Biochemist: The target is NPY3, a phototropic-responsive NPH3 family protein from Arabidopsis thaliana, and the binder is a nanobody.

The target sequence, possibly a single domain, is: DWWVEDLAELSIDLFKRVVSTIRRKGGVLPEVIGEALEVYAAKRIPGFMIQNDDNDDEEDVMEQRSLLETLVSMLPSEKQSVSCGFLIKLLKSSVSFECGEEERKELSRRIGEKLEEANVGDLLIRAPEGGETVYDIDIVETLIDEFVTQTEKRDELDCSDDINDSSKANVAKLIDGYLAEISRIETNLSTTKFITIAEKVSTFPRQSHDGVYRAIDMFLKQHPGITKSEKKSSSKLMDCRKLSPEACAHAVQNERLPLRVVVQILFFEQVR

The starting nanobody, numbered sequentially rather than by an antibody scheme, is: EVQLLESGGGEVQPGGSLRLSCAASGFTFSDYWISWYRQAPGKQREWVSTIYTSDSTNYAESVKGRFTISRDNAKNTLYLQMSSLRAEDTAVYYCAKETWDSGEFDYWGQGTLVTVKP

A model of the two together, with the target as the first chain:
Amino acid sequence: DWWVEDLAELSIDLFKRVVSTIRRKGGVLPEVIGEALEVYAAKRIPGFMIQNDDNDDEEDVMEQRSLLETLVSMLPSEKQSVSCGFLIKLLKSSVSFECGEEERKELSRRIGEKLEEANVGDLLIRAPEGGETVYDIDIVETLIDEFVTQTEKRDELDCSDDINDSSKANVAKLIDGYLAEISRIETNLSTTKFITIAEKVSTFPRQSHDGVYRAIDMFLKQHPGITKSEKKSSSKLMDCRKLSPEACAHAVQNERLPLRVVVQILFFEQVR
Amino acid sequence: EVQLLESGGGEVQPGGSLRLSCAASGFTFSDYWISWYRQAPGKQREWVSTIYTSDSTNYAESVKGRFTISRDNAKNTLYLQMSSLRAEDTAVYYCAKETWDSGEFDYWGQGTLVTVKP
Repeated sequence: DWWVEDLAELSIDLFKRVVSTIRRKGGVLPEVIGEALEVYAAKRIPGFMIQNDDNDDEEDVMEQRSLLETLVSMLPSEKQSVSCGFLIKLLKSSVSFECGEEERKELSRRIGEKLEEANVGDLLIRAPEGGETVYDIDIVETLIDEFVTQTEKRDELDCSDDINDSSKANVAKLIDGYLAEISRIETNLSTTKFITIAEKVSTFPRQSHDGVYRAIDMFLKQHPGITKSEKKSSSKLMDCRKLSPEACAHAVQNERLPLRVVVQILFFEQVR
Repeated sequence: EVQLLESGGGEVQPGGSLRLSCAASGFTFSDYWISWYRQAPGKQREWVSTIYTSDSTNYAESVKGRFTISRDNAKNTLYLQMSSLRAEDTAVYYCAKETWDSGEFDYWGQGTLVTVKP
């Protein structure tokens, strides 16, 4: 709407006052408030849409930190008010501008509420300088933990099992894709980290384990120096009985897999 | 037999838009990662965007915010909506189907040419 774009021209202090007044009067949907915040962020936070390392000015960092913390404080509580992609962009910016722990924790909590709406590309968040990996894997682990924690609370409140199962299935597919991509990219990804993340979603419903197999195989291909014990531990993440015939055909010829796994796949294909 | 047929390329002015299509046959479209790649004259083929089996997406930084990948599983068709086109986007665009060999792509279309006039 036209007034949303006009508000993005205001200083952060005026923007906050105007938006607070609009919310107090009511009659404006939370989704419209979320849109106003997103338009404002896109216009006022340098590099919000595209990560940029050209910000050398410490005074600019402090101003951007303050602006970002203000925007986070203004987020409507309603889940539908903001997209998961927007929340992840805010989290990425909060790391870059070194926002406080409270703001990062609140963003992580909000992202966890709707993690199934994220894209693999959203989860590829650049790590802080000096890290061992190009992408921040610990932050994604935190987001998964938030999702798991919140679905456990919903289960305790006897929420609809169909909605929870659908959300879990979608997150499982998302994380399978994420693990495959991060395994392809990161030569320094440890077996322990790969397994830790995979195990968080291992019990979630999946129609097949083809995605899990894809992730495991990518990890093995890009990390040929791992031990036999590590290969065994990684391979246990998948249920061979849940592989499609096409995945089985590929897997039985796959020299990267432990022999025991290949034998199991051949056995199950014969019994089928 | 796997077939991938790209279409929708053409000439466009800077700032313009195009929508590319890739008609697919010979495989269960929704079970694979499908990607757009492009190759400018004299350059190596570069990745543009991927749509995963979850319908989740990923984009190269150079096209993020300007290009949108999507698919219609009922029509076995992949799309790339391109907006805010730049001269640097001039290339032959290919769609590609993933293989099970750890993210390798083994089937490619013939490509469709996109020219953004300087």

What is the site like?

Structural biologist: It is mostly helical and rich in charged residues. The binder's CDR2 lies along target Asn119 to Gly121, while CDR3 meets the surface around target Arg214, Lys221 and His250. None of these binders has been made or tested, so all structures and outcomes are predictions.

Biochemist: Does the first step, Asp31Ser + Asp55Gly, give the target a stronger partner?

Structural biologist: No, a far weaker one is predicted, so the start remains the working design. Binder Asp31 only grazes target Arg214, as Asp55 does target Asn119, yet the edited binder cannot be placed reliably. Such faint contacts don't explain the loss.

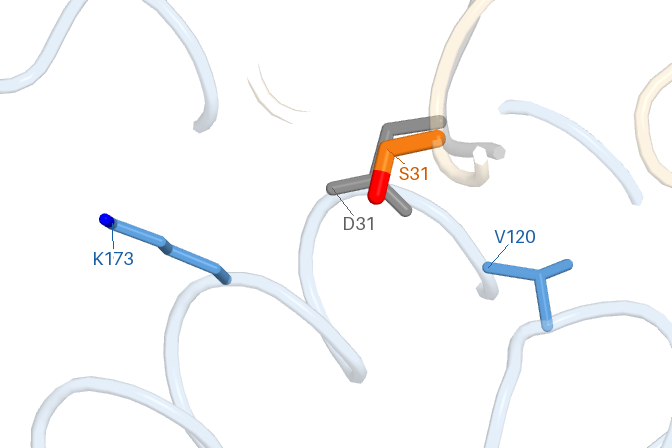
Asp31Ser, with the old binder laid onto the new pose, the old side chain gray, the new one orange, and target Val120 and Lys173 blue. These views use one predicted model apiece and draw its polar contacts as dashes; the discussion ignores those that don't recur across predictions.

Biochemist: What is your estimate for Ser54Gly + Ser102Leu: does it strengthen, weaken or preserve binding?

Structural biologist: It strengthens predicted binding, and both edits are kept. Binder Ser102 hydrogen-bonds to target Asp217 and rests against Met218 and Lys221; leucine instead lies against target Arg184 and Met218. Gly54 eases off target Lys173. Binder Trp33 gains contact with target Gly177, while binder Glu98 loses its salt bridge to target Arg214. Leucine may suit the nonpolar methionine, but neither edit is isolated.

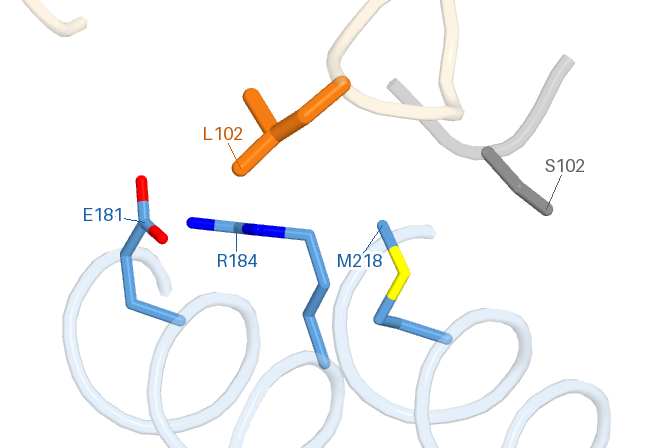
Ser102Leu, with target Glu181, Arg184 and Met218.

Biochemist: Is Thr99Arg + Leu102Ser expected to increase affinity?

Structural biologist: No, a large decrease is expected, and the pair is dropped. Binder Thr99 has a backbone hydrogen bond to target Arg214, and Leu102 touches target Arg184 and Met218; afterwards no dependable pose emerges. The starting design accommodates Ser102, so I suspect Arg99, which brings bulk and positive charge near a target arginine.

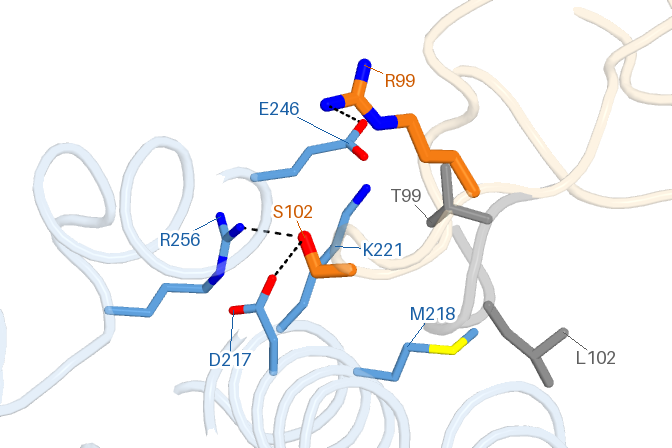
Thr99Arg + Leu102Ser, with target Asp217, Met218, Lys221, Glu246 and Arg256.

Biochemist: Does Tyr32His + Thr53Trp + Thr57Trp make a stronger partner than the working design?

Structural biologist: No, a roughly equivalent one is predicted, so nothing is adopted. Trp53 spreads over target Lys173, Asp210 and Gly211, where threonine only brushes the lysine. Trp57 retains threonine's hydrogen bonds and leans on target Asn119, and binder Glu98 gains salt bridges. However, His32 loses tyrosine's hydrogen bond to target Glu246. The gains and losses may cancel.

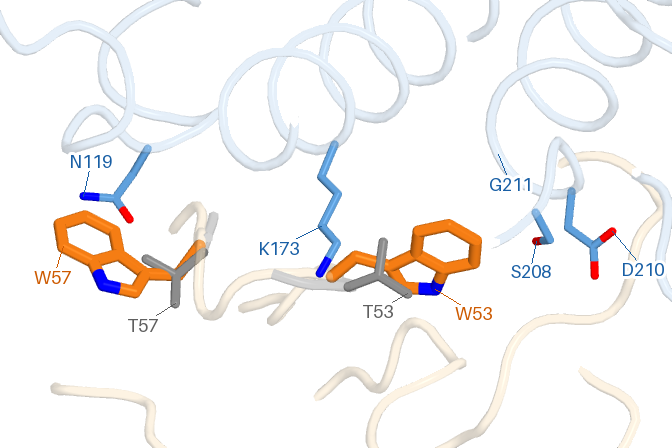
Thr53Trp + Thr57Trp, with target Asn119, Lys173, Ser208, Asp210 and Gly211.

Biochemist: How do you estimate Asp31Ser + Thr53Glu + Leu102Glu affects binding?

Structural biologist: It strengthens it, by the prediction, and all three edits carry forward. Glu53 settles against target Lys173. Glu102 trades leucine's packing for a backbone hydrogen bond to target Lys221, and Ser31 now skims target Arg214. Acidic side chains plausibly suit those lysines, though neither forms a salt bridge. Since Ser31 is tolerated here, Asp55Gly becomes the likelier cause of the first step's loss.

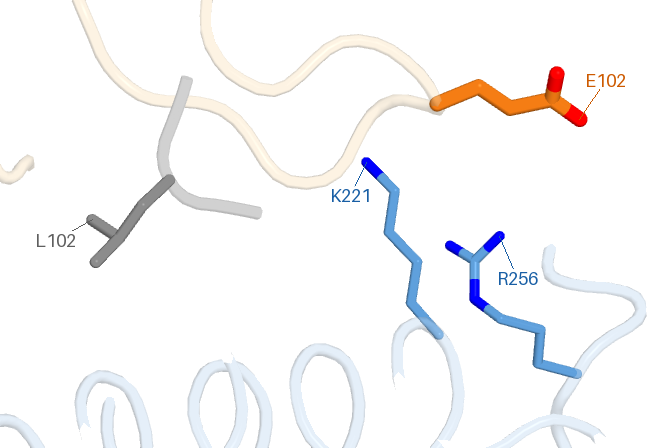
Leu102Glu, with target Lys221 and Arg256.

Biochemist: Should we expect higher affinity from Thr50Ala + Lys97Arg + Glu102Ser?

Structural biologist: Yes, a slight increase is expected, making this the working design. Binder positions 50 and 97 have no persistent target contact before or after. Ser102 keeps the backbone bond to target Lys221 and adds contact with Met218, while binder Thr99 gains a backbone bond to target Arg214. Position 102 apparently needs no charge.

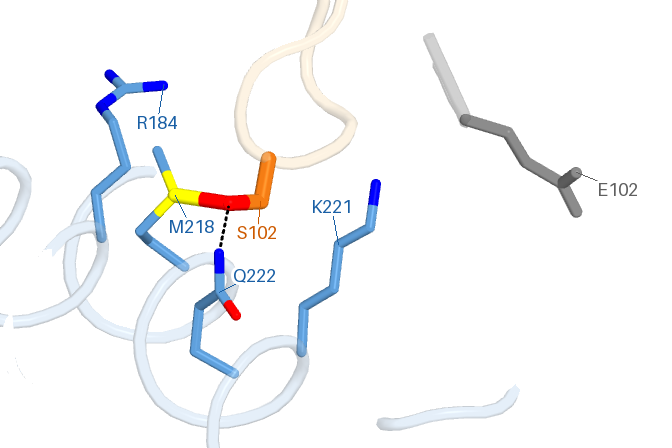
Glu102Ser, with target Arg184, Met218, Lys221 and Gln222.

Biochemist: Does Gly103Tyr give the target a stronger partner?

Structural biologist: No, a weaker one is predicted, so glycine stays. Gly103 lightly touches target Arg184 and Met218. Tyrosine contacts target Arg214, Asp217, Met218 and His250 and hydrogen-bonds to Asp217 and Lys221, but the binder sits differently. The earlier arrangement may depend on glycine's small size or backbone freedom, and the added contacts don't compensate.

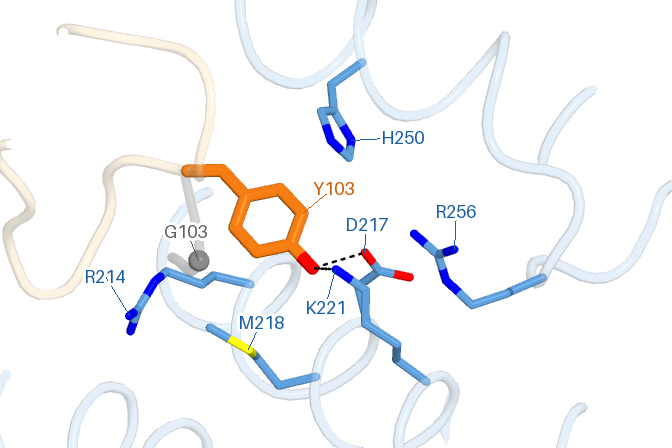
Gly103Tyr, with target Arg214, Asp217, Met218, Lys221, His250 and Arg256.

Biochemist: Would Asn58Arg + Ser102Ala strengthen, weaken or preserve binding?

Structural biologist: It greatly weakens modelled binding and is discarded. Asn58 rests on target Gly121, whereas arginine forms a salt bridge with target Glu181 but approaches the like-charged Arg184. Ala102 loses the backbone bond to target Lys221. The pose shifts, and despite new contacts elsewhere, binder Trp33 leaves target Gly177 and Ala180, and binder Tyr52 leaves target Val120. The long arginine may be displacing this aromatic packing.

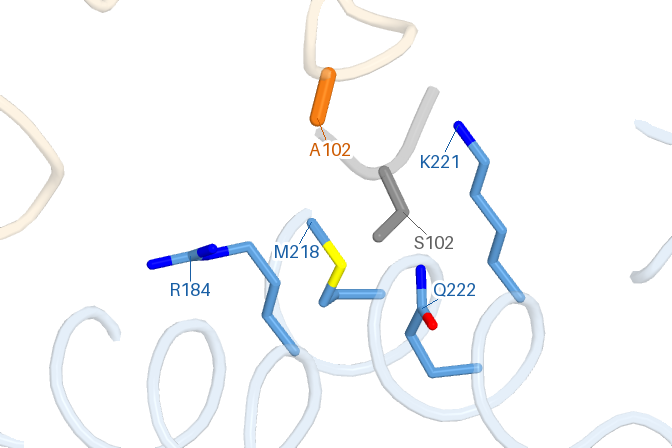
Ser102Ala, with target Arg184, Met218, Lys221 and Gln222.

Biochemist: Is Ile34Met + Tyr107Val expected to raise affinity?

Structural biologist: Yes, a slight rise is expected, and both edits stay. Neither position steadily touches the target in either form, and binder Glu98 loses a salt bridge to target Arg184. The contacts leave this gain unexplained.

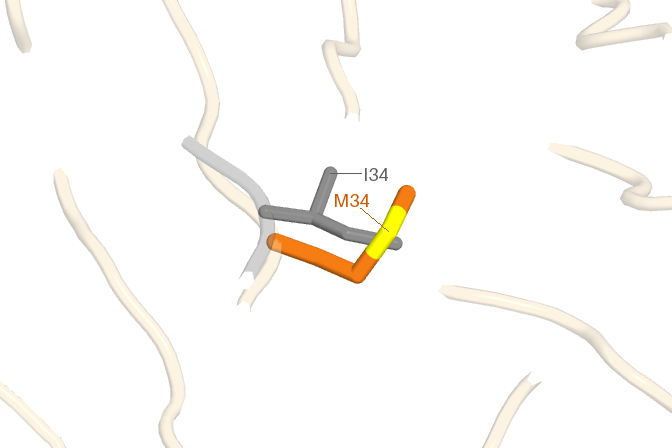
Ile34Met, with no target residue near enough to draw.

Biochemist: Is the binder a stronger partner with Ser31Arg + Ser102Ala?

Structural biologist: No, it is predicted to be about equivalent, so the working design stands. Arg31 replaces a glancing contact with a hydrogen bond to target Ser208 and a salt bridge to Asp210. Ala102 keeps its packing and backbone bond but loses serine's hydrogen bonds to target Arg214, Asp217 and Met218. These changes may offset each other.

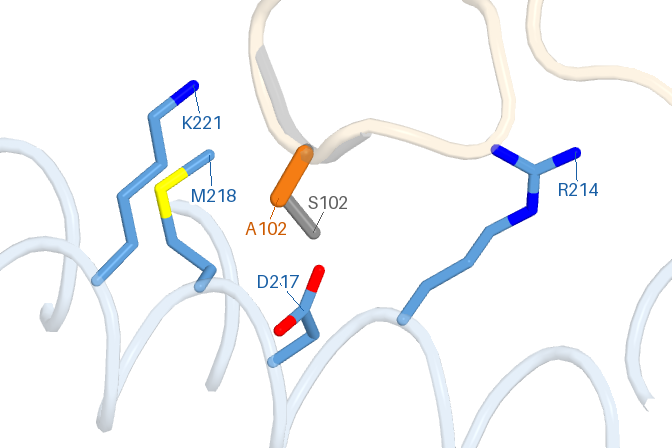
Ser102Ala, with target Arg214, Asp217, Met218 and Lys221.

Biochemist: What is your estimate for Ala50Thr + Ser102Ala?

Structural biologist: Predicted binding is roughly preserved, and the pair is not adopted. Binder position 50 still makes no lasting contact, and Ala102 retains only its packing against target Met218. Nearby hydrogen bonds rearrange, and binder Asp101 loses its salt bridge to target Lys221. Alanine again seems tolerable, which points to Arg58 in the earlier large loss.

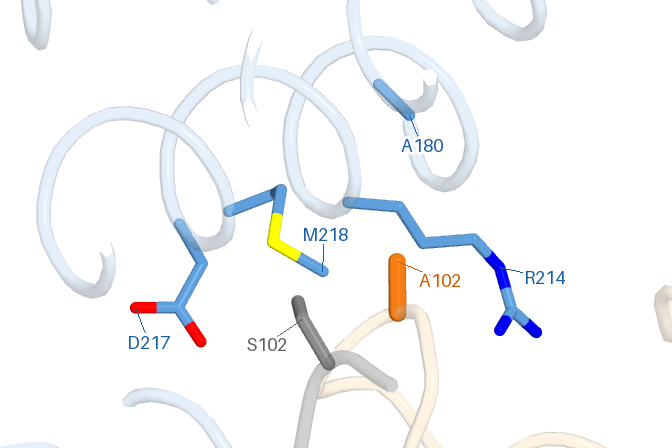
Ser102Ala, with target Ala180, Arg214, Asp217 and Met218.

Biochemist: Do you expect Tyr52Leu + Ser56Leu + Trp100Leu to increase affinity?

Structural biologist: No, a large decrease is expected, and the edits are rejected. Binder Tyr52 lies against target Val120 and Gly177 and hydrogen-bonds to Glu181, while Ser56 bonds to the target's Val120 backbone. Trp100 nestles among target Asp210, Tyr213, Arg214, Glu246, Ala247 and His250. With the leucines, the binder's placement becomes uncertain. Leucine offers neither a hydroxyl nor a broad ring, which probably matters, though the blame cannot be apportioned.

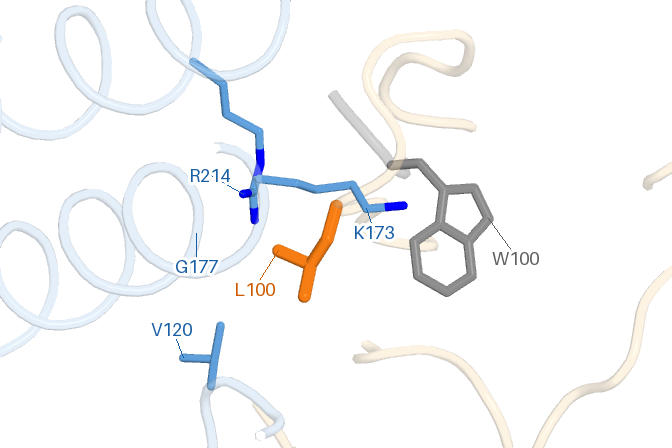
Trp100Leu, with target Val120, Lys173, Gly177 and Arg214.

Biochemist: Does Ser35His + Ser102Ala give the target a stronger partner?

Structural biologist: Yes, a stronger one is predicted, and both edits join the working design. Ala102 gives up serine's side-chain hydrogen bonds but stays against target Asp217 and Met218, its backbone bonded to Lys221. Binder Glu98 regains its salt bridge to target Arg184. Position 35 has no consistent target contact either way. Because the other alanine pairings bring no gain, His35 may help indirectly, perhaps by supporting CDR3.

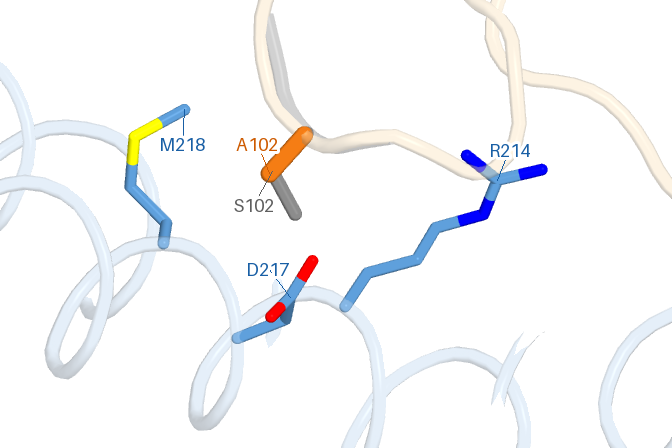
Ser102Ala, with target Arg214, Asp217 and Met218.

Biochemist: Would you estimate that Thr99Ser strengthens, weakens or preserves binding?

Structural biologist: It slightly strengthens computed binding and is kept. The backbone hydrogen bond to target Arg214 persists, and binder Asp101 gains packing against target His250. Removing threonine's methyl group may let the loop settle closer.

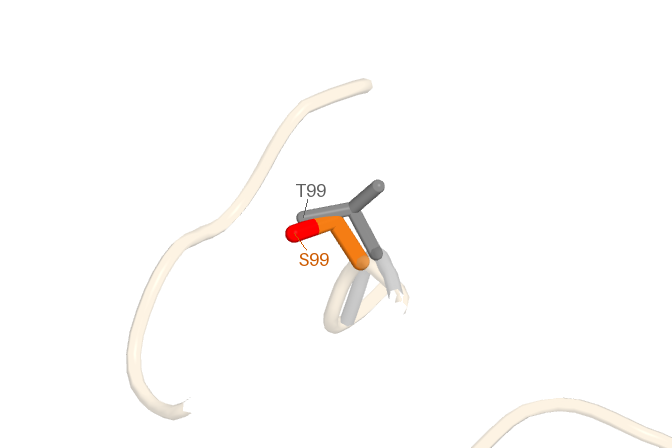
Thr99Ser, with no target residue near enough to draw.

Biochemist: Which design is best overall?

Structural biologist: This last one, with a confidently modelled interface and far better predicted binding than the start. It carries Asp31Ser + Ile34Met + Ser35His + Thr50Ala + Thr53Glu + Ser54Gly + Lys97Arg + Thr99Ser + Ser102Ala + Tyr107Val.

Its sequence is: EVQLLESGGGEVQPGGSLRLSCAASGFTFSSYWMHWYRQAPGKQREWVSAIYEGDSTNYAESVKGRFTISRDNAKNTLYLQMSSLRAEDTAVYYCARESWDAGEFDVWGQGTLVTVKP

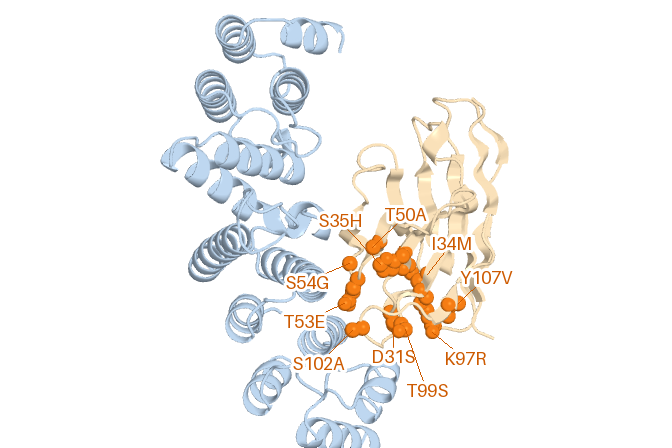
The whole final complex, with the target pale blue, the binder pale orange and side chains that differ from the start as orange spheres.

Biochemist: So what does this target want from a binder?

Structural biologist: The predictions favor aromatic side chains against its helices: binder Trp33 on target Gly177, Ala180 and Arg214, Tyr52 bonded to target Glu181, and Trp100 beside target Tyr213 and His250. They also favor keeping binder Ser56, Thr57 and Asn58 along target Asn119 to Gly121, where backbone hydrogen bonds feature heavily. Acidic residues face the basic patches, with binder Glu53 at target Lys173, Asp101 at target Lys221 and Arg256, and Glu104 at target Lys221.

Small residues are favored at binder positions 99 and 103, while 102 accepts several kinds, including alanine against target Met218. The predictions argue against tyrosine at 103 and, less certainly because the edits come in combinations, against arginine at 58 or 99, glycine at 55, and leucines at 52, 56 and 100 together. Extra contacts alone do not ensure better predicted binding, particularly when the binder has to move to make them.